How does a binder hold on to a place where a helix runs out into the last few residues of a chain? This site, on the putative replication factor C subunit 4 of Toxoplasma gondii, posed that problem. It mixed greasy side chains that favor burial with backbone groups and charges that need polar partners once they leave water.

The target sequence was: MRIWISLSLQVCDNPPPEAVRSMLMECLAGKWREAHDIAAELLRRGYTPMDVVLTTRSVLSRFENECKEHILLEYLKYVGLAHMTMSAGLSTPLQLDKMLANLCRVSLVLPA

The starting binder was a nanobody: EVQLVESGGGLVQAGGSLRLSCVASGITVETAAIAWYRQPPGNERDWVATIYLDEIQYADSVKGRFTVSRDNAKNTLYLQMNSLEPEDTATYYCWDKQNKIWGQGTLVTVSS

Folding the sequences together gives this model.
Amino acid sequence: MRIWISLSLQVCDNPPPEAVRSMLMECLAGKWREAHDIAAELLRRGYTPMDVVLTTRSVLSRFENECKEHILLEYLKYVGLAHMTMSAGLSTPLQLDKMLANLCRVSLVLPA
Amino acid sequence: EVQLVESGGGLVQAGGSLRLSCVASGITVETAAIAWYRQPPGNERDWVATIYLDEIQYADSVKGRFTVSRDNAKNTLYLQMNSLEPEDTATYYCWDKQNKIWGQGTLVTVSS
Repeated sequence: MRIWISLSLQVCDNPPPEAVRSMLMECLAGKWREAHDIAAELLRRGYTPMDVVLTTRSVLSRFENECKEHILLEYLKYVGLAHMTMSAGLSTPLQLDKMLANLCRVSLVLPA
Repeated sequence: EVQLVESGGGLVQAGGSLRLSCVASGITVETAAIAWYRQPPGNERDWVATIYLDEIQYADSVKGRFTVSRDNAKNTLYLQMNSLEPEDTATYYCWDKQNKIWGQGTLVTVSS
């Protein structure tokens, strides 16, 4: 029972929103390695890169008080691009790494 | 210990040019996220530009007139300011975004 349910739930379960929130807070601080480490741990737990991206979109919908609008809009753009690429069949850890690198870059080059 | 030291400020006529320098120690300008800010008299600091790796972003108010560059051998960041206007009068600062260190500032006065 539990093993069968675990296999089914791995396909359906979303990553913990608090872990994704922590990942995004590291991106806002420009700390790529720390954000990457959180994402890598989520992937080791069996979440897919698409699972992480979808939860990131959900967490960002509640992010208007965590950063200025111009940063949030850039974040939504890059998460949307990652979502689009993964929906086209390229759901790989590389695309997630690329998304995180762009989020960190946005936070480092644009004013807070 | 991270230190940023600005220089090159002075009095210049409207339409003139100045080049500011920001000499860094304790960090490497080639890989750091460093910004220029300016503080007009009696006002808050305004973002001017940021350089991180190969990306440079400018505030709309200075785009096309100001150029950021760096000399990695001298560990120095430059701000070339052309077509100066009286509204550009301010104390100009370097800001290391990752370590949150300000330089001491250099005063630029643009006379009409």

None of these binders was ever made or assayed, so all structures and binding effects are predictions. Residues are numbered sequentially along each chain, with no antibody numbering scheme. A script chose the replacements, applying each set to the best design so far.

## Candidate 1: Y52L

Y52L, in the binder's CDR2 loop, was predicted to be harmful. The tyrosine had rested against the target's R105, L108 and V109, whereas the leucine variant had no reliable bound pose. Leucine is hydrophobic too, so greasiness alone was probably no substitute for a broad, flat ring.

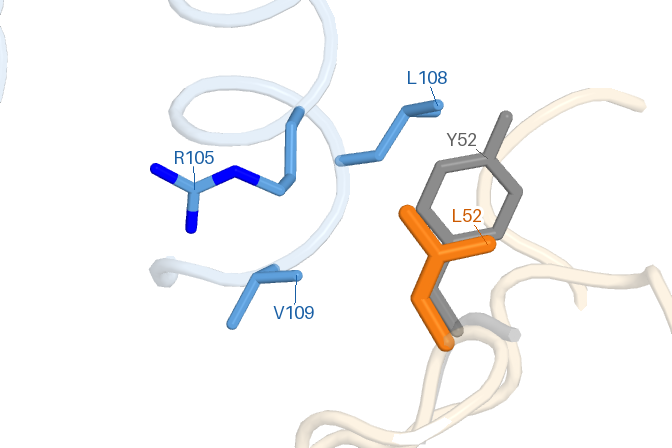
Y52L is shown near target R105, L108 and V109, with the old side chain gray, the new one orange and target residues blue. Here and below, any dashes link polar atoms that lie close in one sampled model; the text goes by what most predictions agree on, which may be fewer bonds.

## Candidate 2: Y52N

With Y52N, predicted binding was greatly reduced, and the nanobody could not be placed with confidence. Asparagine is short and polar, and it presumably left uncovered the target's L108 and V109, which tyrosine had shielded.

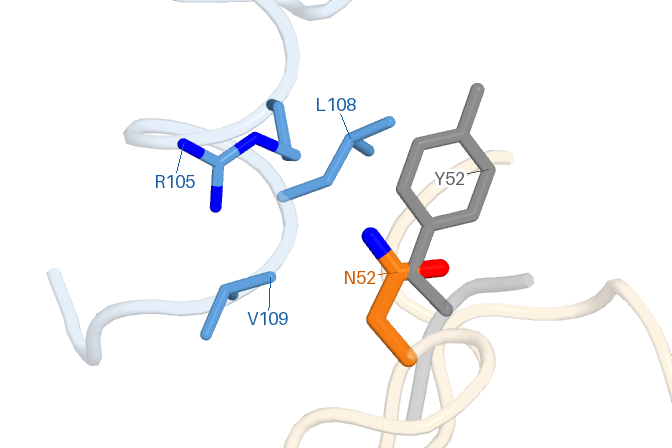
Y52N is shown with target R105, L108 and V109.

## Candidate 3: E55G

E55G, also in CDR2, underperformed badly in silico. The glutamate had formed a salt bridge with target R105 and leaned on target V109. No dependable pose emerged with glycine, which has no side chain for either job and may also have loosened the loop.

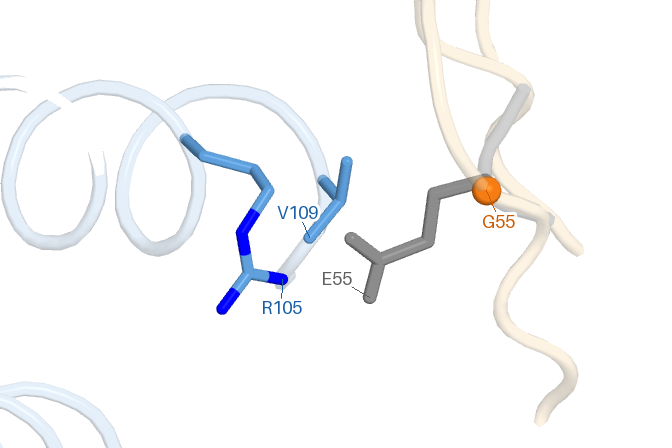
E55G is overlaid on the earlier pose, beside target R105 and V109.

## Candidate 4: Y52F+E55K

The CDR2 pair Y52F+E55K was predicted to be very harmful, and its binding geometry was uncertain. Phenylalanine kept the ring and dropped only the hydroxyl, while lysine reversed the charge that had faced target R105. Repulsion seemed the likelier cause, but the two effects could not be separated.

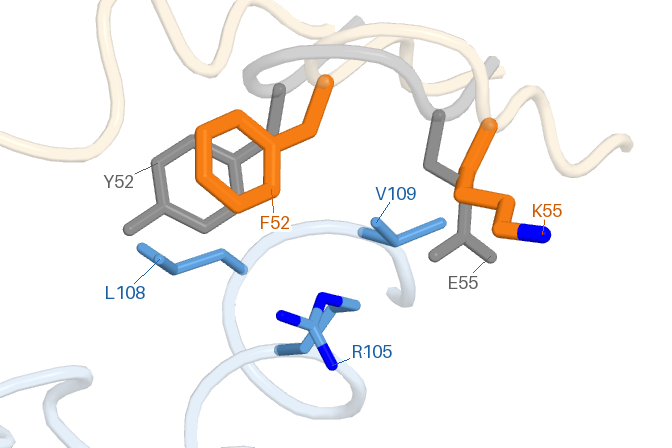
Y52F+E55K is shown with target R105, L108 and V109.

## Candidate 5: Y52R

Y52R reduced predicted binding and gave no trustworthy pose. It traded the aromatic ring for a flexible, positively charged chain, plausibly a poor match for a spot bounded by the target's own positive R105 and its nonpolar L108 and V109.

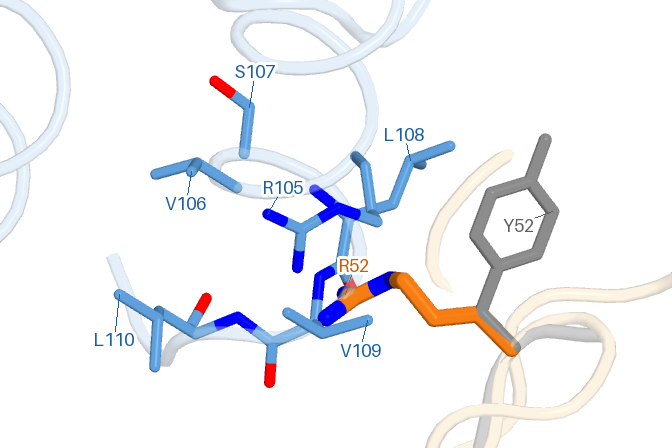
Y52R is overlaid on the earlier pose, along target residues R105 through L110.

## Candidate 6: A33V+T50V

Predicted binding was sharply reduced by A33V+T50V. Binder A33, in CDR1, had touched target L108, and binder T50, in CDR2, had contacted target V109 and hydrogen-bonded to its backbone. Valine added bulk at the first position and removed the hydroxyl at the second. Without a credible pose, either could have been responsible. The starting sequence remained the best design so far.

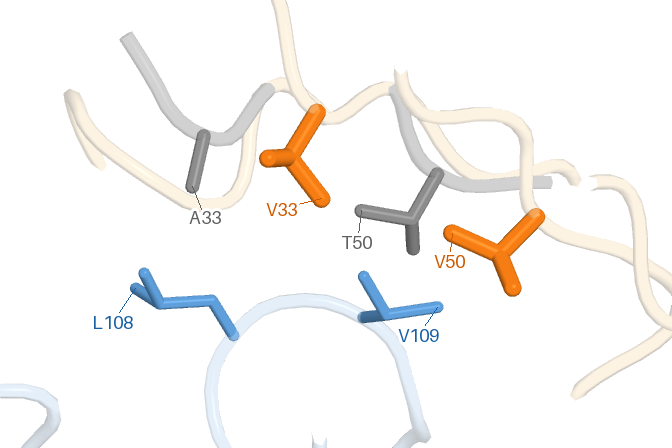
A33V+T50V is shown with target L108 and V109.

## Candidate 7: E55D+K97R

E55D+K97R outperformed the starting design in silico, and both replacements were carried forward. The binder's shorter D55 preserved the salt bridge to target R105 and nestled against that residue as well as V109. In CDR3, K97 had hydrogen-bonded to the target backbone at S107 and L110. Arginine kept the S107 bond and the contact with target L108, but lost the L110 bond.

A snugger fit of the acid might have helped, as might arginine's broad hydrogen-bonding head. This comparison alone could not assign the credit.

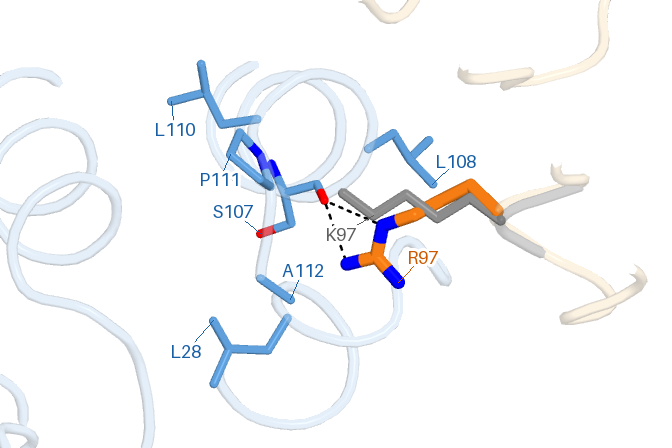
K97R is shown with target L28, S107, L108 and L110 through A112.

## Candidate 8: Q57I

Q57I, in CDR2, was predicted to be strongly harmful. Glutamine had lain against target V109 and L110, and isoleucine touched the same residues, so the contacts did not explain the loss. Hydrophobic neighbors were evidently no guarantee that a hydrophobic replacement would suit.

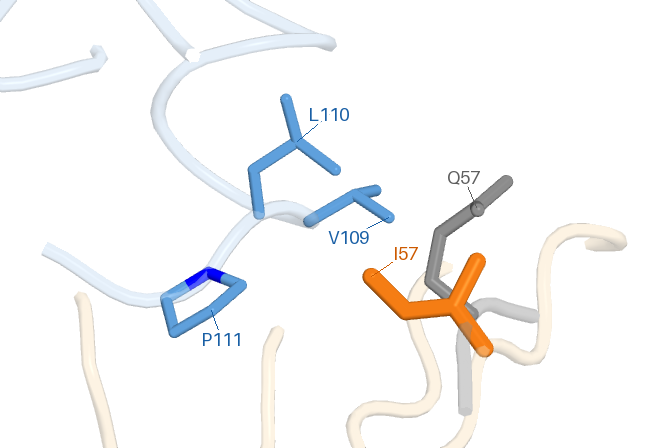
Q57I is shown with target V109, L110 and P111.

## Candidate 9: Q57R

Q57R improved predicted binding and joined the best design so far. Arginine retained the contacts with target V109 and L110, although it brought a positive charge close to target R105. That would ordinarily be a cost, so again the contacts offered no clear explanation. One reading was that this position suited an extended chain with a polar tip, which glutamine and arginine have and isoleucine lacks.

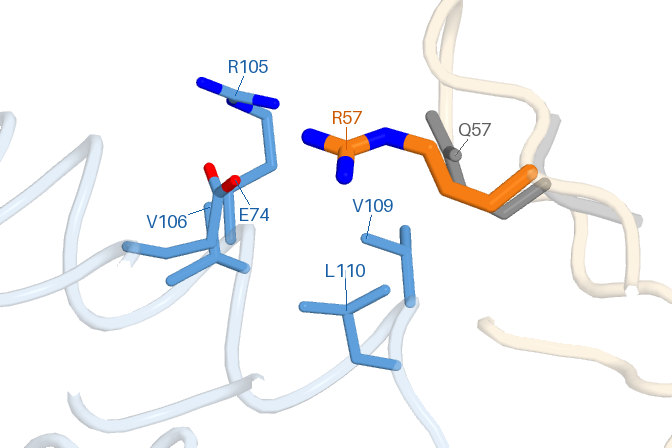
Q57R is shown with target E74, R105, V106, V109 and L110.

## Candidate 10: A33R+R97K

A33R+R97K underperformed by a wide margin in silico, leaving the pose unresolved. One replacement put a long, charged chain where the binder's small A33 had met target L108, and the other restored lysine opposite the backbone of target S107. Since lysine had been accommodated in the starting design, crowding at position 33 was the natural suspect, though it was not tested alone.

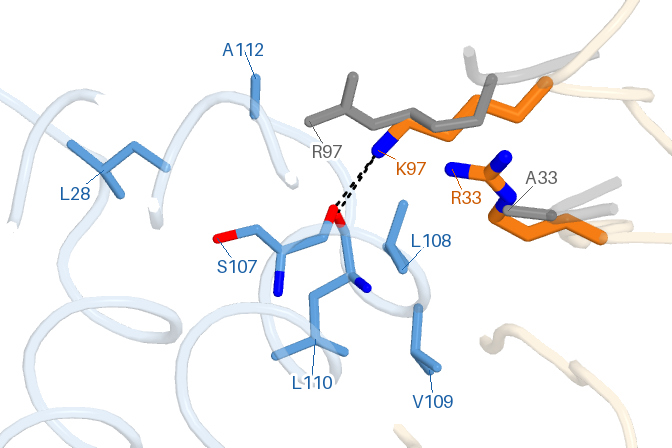
A33R+R97K is shown with target L28, S107 through L110, and A112.

## Candidate 11: R57V+R97L

R57V+R97L greatly reduced predicted binding, and no convincing complex was obtained. A leucine side chain could not reproduce the hydrogen bond from binder R97 to the backbone of target S107. Valine, like isoleucine earlier, put a branched, nonpolar group where a longer chain had lain across target V109 and L110. Either or both may have mattered.

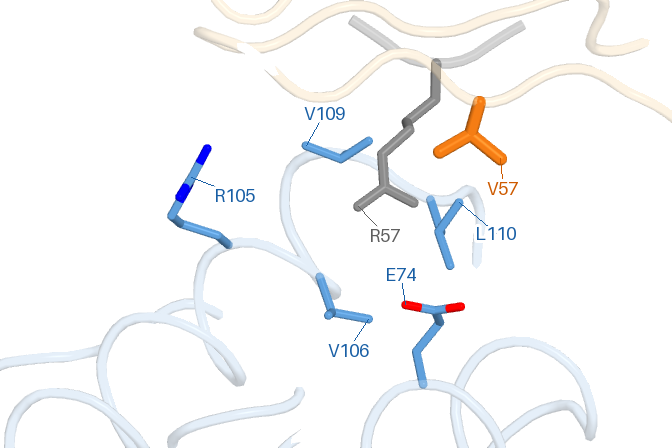
R57V is shown with target E74, R105, V106, V109 and L110.

## Candidate 12: D55E

D55E, a return to the original glutamate, was predicted to be harmful. The side chain still touched target R105 and V109, but its salt bridge disappeared. Binder R57 also no longer sat close to the like charge of R105, which apparently did not compensate. Glutamate had made that bridge in the starting design, so the preferred length of the acid probably depended on its neighbors. Aspartate stayed.

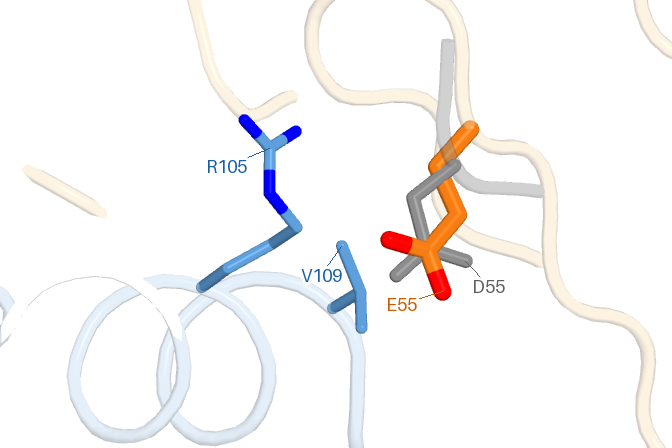
D55E is shown with target R105 and V109.

## Candidate 13: T50G

T50G was predicted to be helpful and was kept. Locally it looked like a loss: threonine had pressed against target V109 and hydrogen-bonded to its backbone, whereas glycine only grazed that residue. Elsewhere, however, binder R57 gained a salt bridge with target E74. Removing a side chain may have given CDR2 the room or flexibility to settle differently, exchanging a local bond for a useful charge pair.

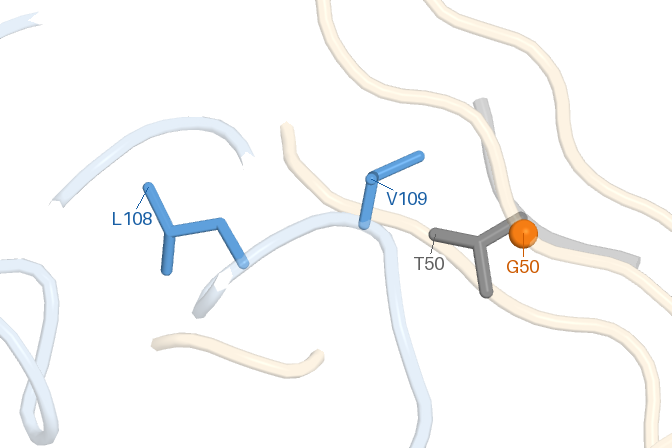
T50G is shown with target L108 and V109.

## Candidate 14: D55E

D55E, now on the design carrying G50, again underperformed in silico. As before, glutamate kept contact with target R105 and V109 but lost the salt bridge. This time binder D54 paired with R105 instead, while binder R57 exchanged its proximity to R105 for another like charge, target K77. A bridge from the neighboring acid was seemingly not enough to match the arrangement with D55.

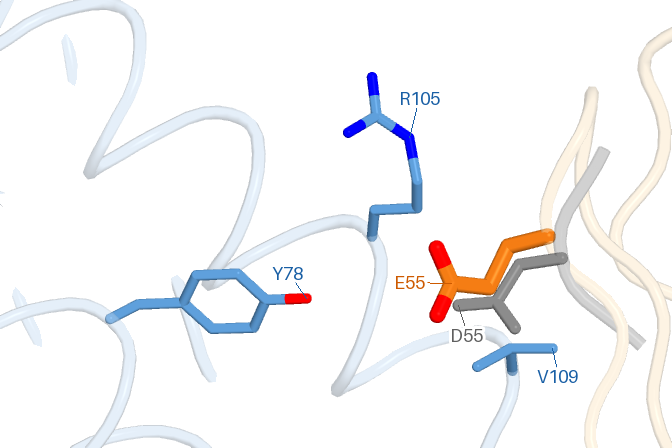
D55E is shown with target Y78, R105 and V109.

## Candidate 15: R97N

Predicted binding was reduced with R97N. In the best design so far, binder R97 hydrogen-bonded to the target backbone at both L28 and S107 while lying against L108. Asparagine made a hydrogen bond to the L108 backbone instead. It remained a polar partner, but was probably too short to link those separate stretches of the target.

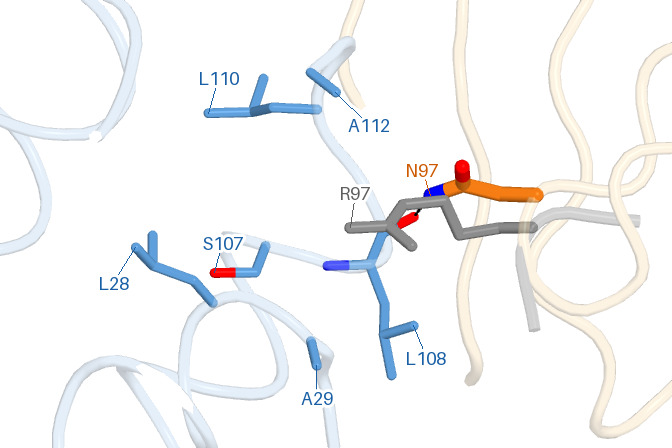
R97N is shown with target L28, A29, S107, L108, L110 and A112.

## Candidate 16: D55G

D55G was predicted to be severely harmful, with no well-defined binding mode. It removed the side chain that had paired with target R105 and touched target V109. Glycine had now caused a large loss in place of either acid, supporting the inference that this position served as an anchor.

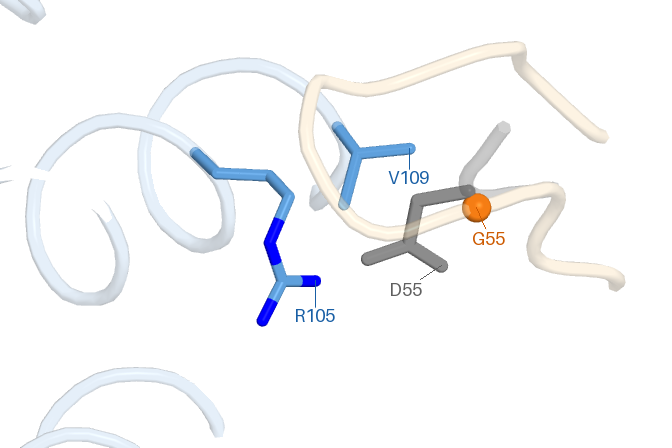
D55G is overlaid on the earlier pose, beside target R105 and V109.

## Candidate 17: G50T+R97K

G50T+R97K, which restored two starting residues, underperformed in silico. Threonine recovered its hydrogen bond to the backbone of target V109, and lysine bonded to the target backbone at S107 and L110 rather than L28 and S107. Meanwhile, the bridge between binder R57 and target E74 vanished. That fitted the idea that glycine at 50 permitted the bridge, although lysine might have shared in the loss.

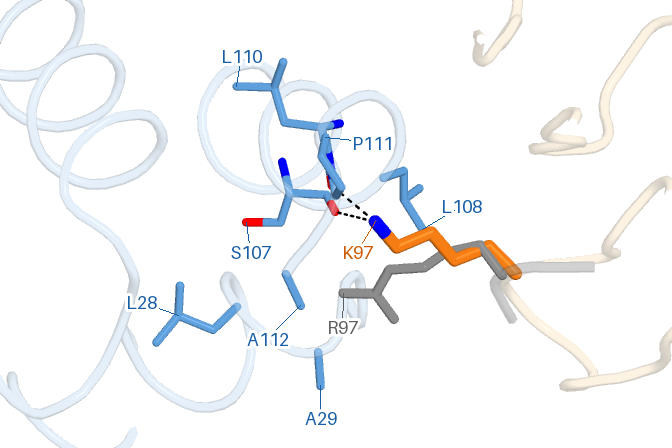
R97K is shown with target L28, A29, S107, L108 and L110 through A112.

## Candidate 18: G50Y+R57K

With G50Y+R57K, predicted binding was much reduced, and the nanobody's placement was uncertain. Tyrosine introduced a large ring where glycine had scarcely reached target V109, which could have crowded the interface. Lysine kept the charge of binder R57, but may have lacked the reach to pair with target E74. Neither explanation was isolated, and both replacements were discarded.

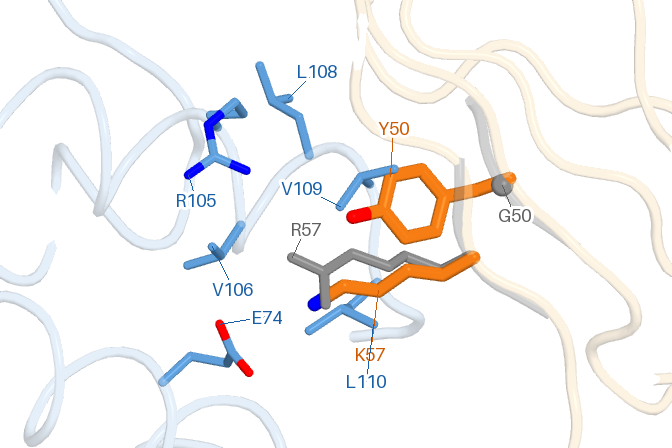
G50Y+R57K is overlaid on the earlier pose, with target E74, R105, V106 and L108 through L110.

## The final design

The best design overall was candidate 13, with this sequence: EVQLVESGGGLVQAGGSLRLSCVASGITVETAAIAWYRQPPGNERDWVAGIYLDDIRYADSVKGRFTVSRDNAKNTLYLQMNSLEPEDTATYYCWDRQNKIWGQGTLVTVSS

It carried T50G+E55D+Q57R+K97R, far outperformed the starting nanobody in silico, and had a confidently predicted interface.

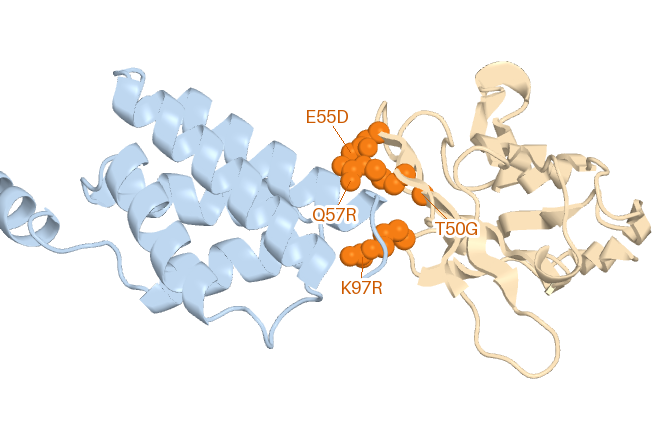
The final complex is shown with the target pale blue, the binder pale orange and the side chains that differ from the start as orange spheres.

What, then, did this target want? The predictions favored a binder that covered the target's hydrophobic stretch from L108 to P111 and secured it with polar contacts around the edge. On the binder, that meant tyrosine at 52, spanning target R105, L108 and V109, and an acid at 55, preferably aspartate, to pair with R105. Arginine was favored at 57, where it lay along target V109 and L110 and, with glycine at binder position 50, reached target E74. Position 97 suited a long hydrogen-bond donor for the target backbone. Arginine did better there than asparagine, although it was never compared with lysine in isolation.

The binder's A33 and Q98 also met target L108, and its framework W47 met target L110 and P111. Neither W47 nor Q98 was varied, so their preferences remained unknown.

The predictions argued against losing the ring at 52, removing the acid at 55, putting a branched hydrophobic residue at 57, or using a short side chain at 97. More tentatively, because those replacements came only in pairs, they also disfavored a positive charge at 55 and added bulk at 33 or 50.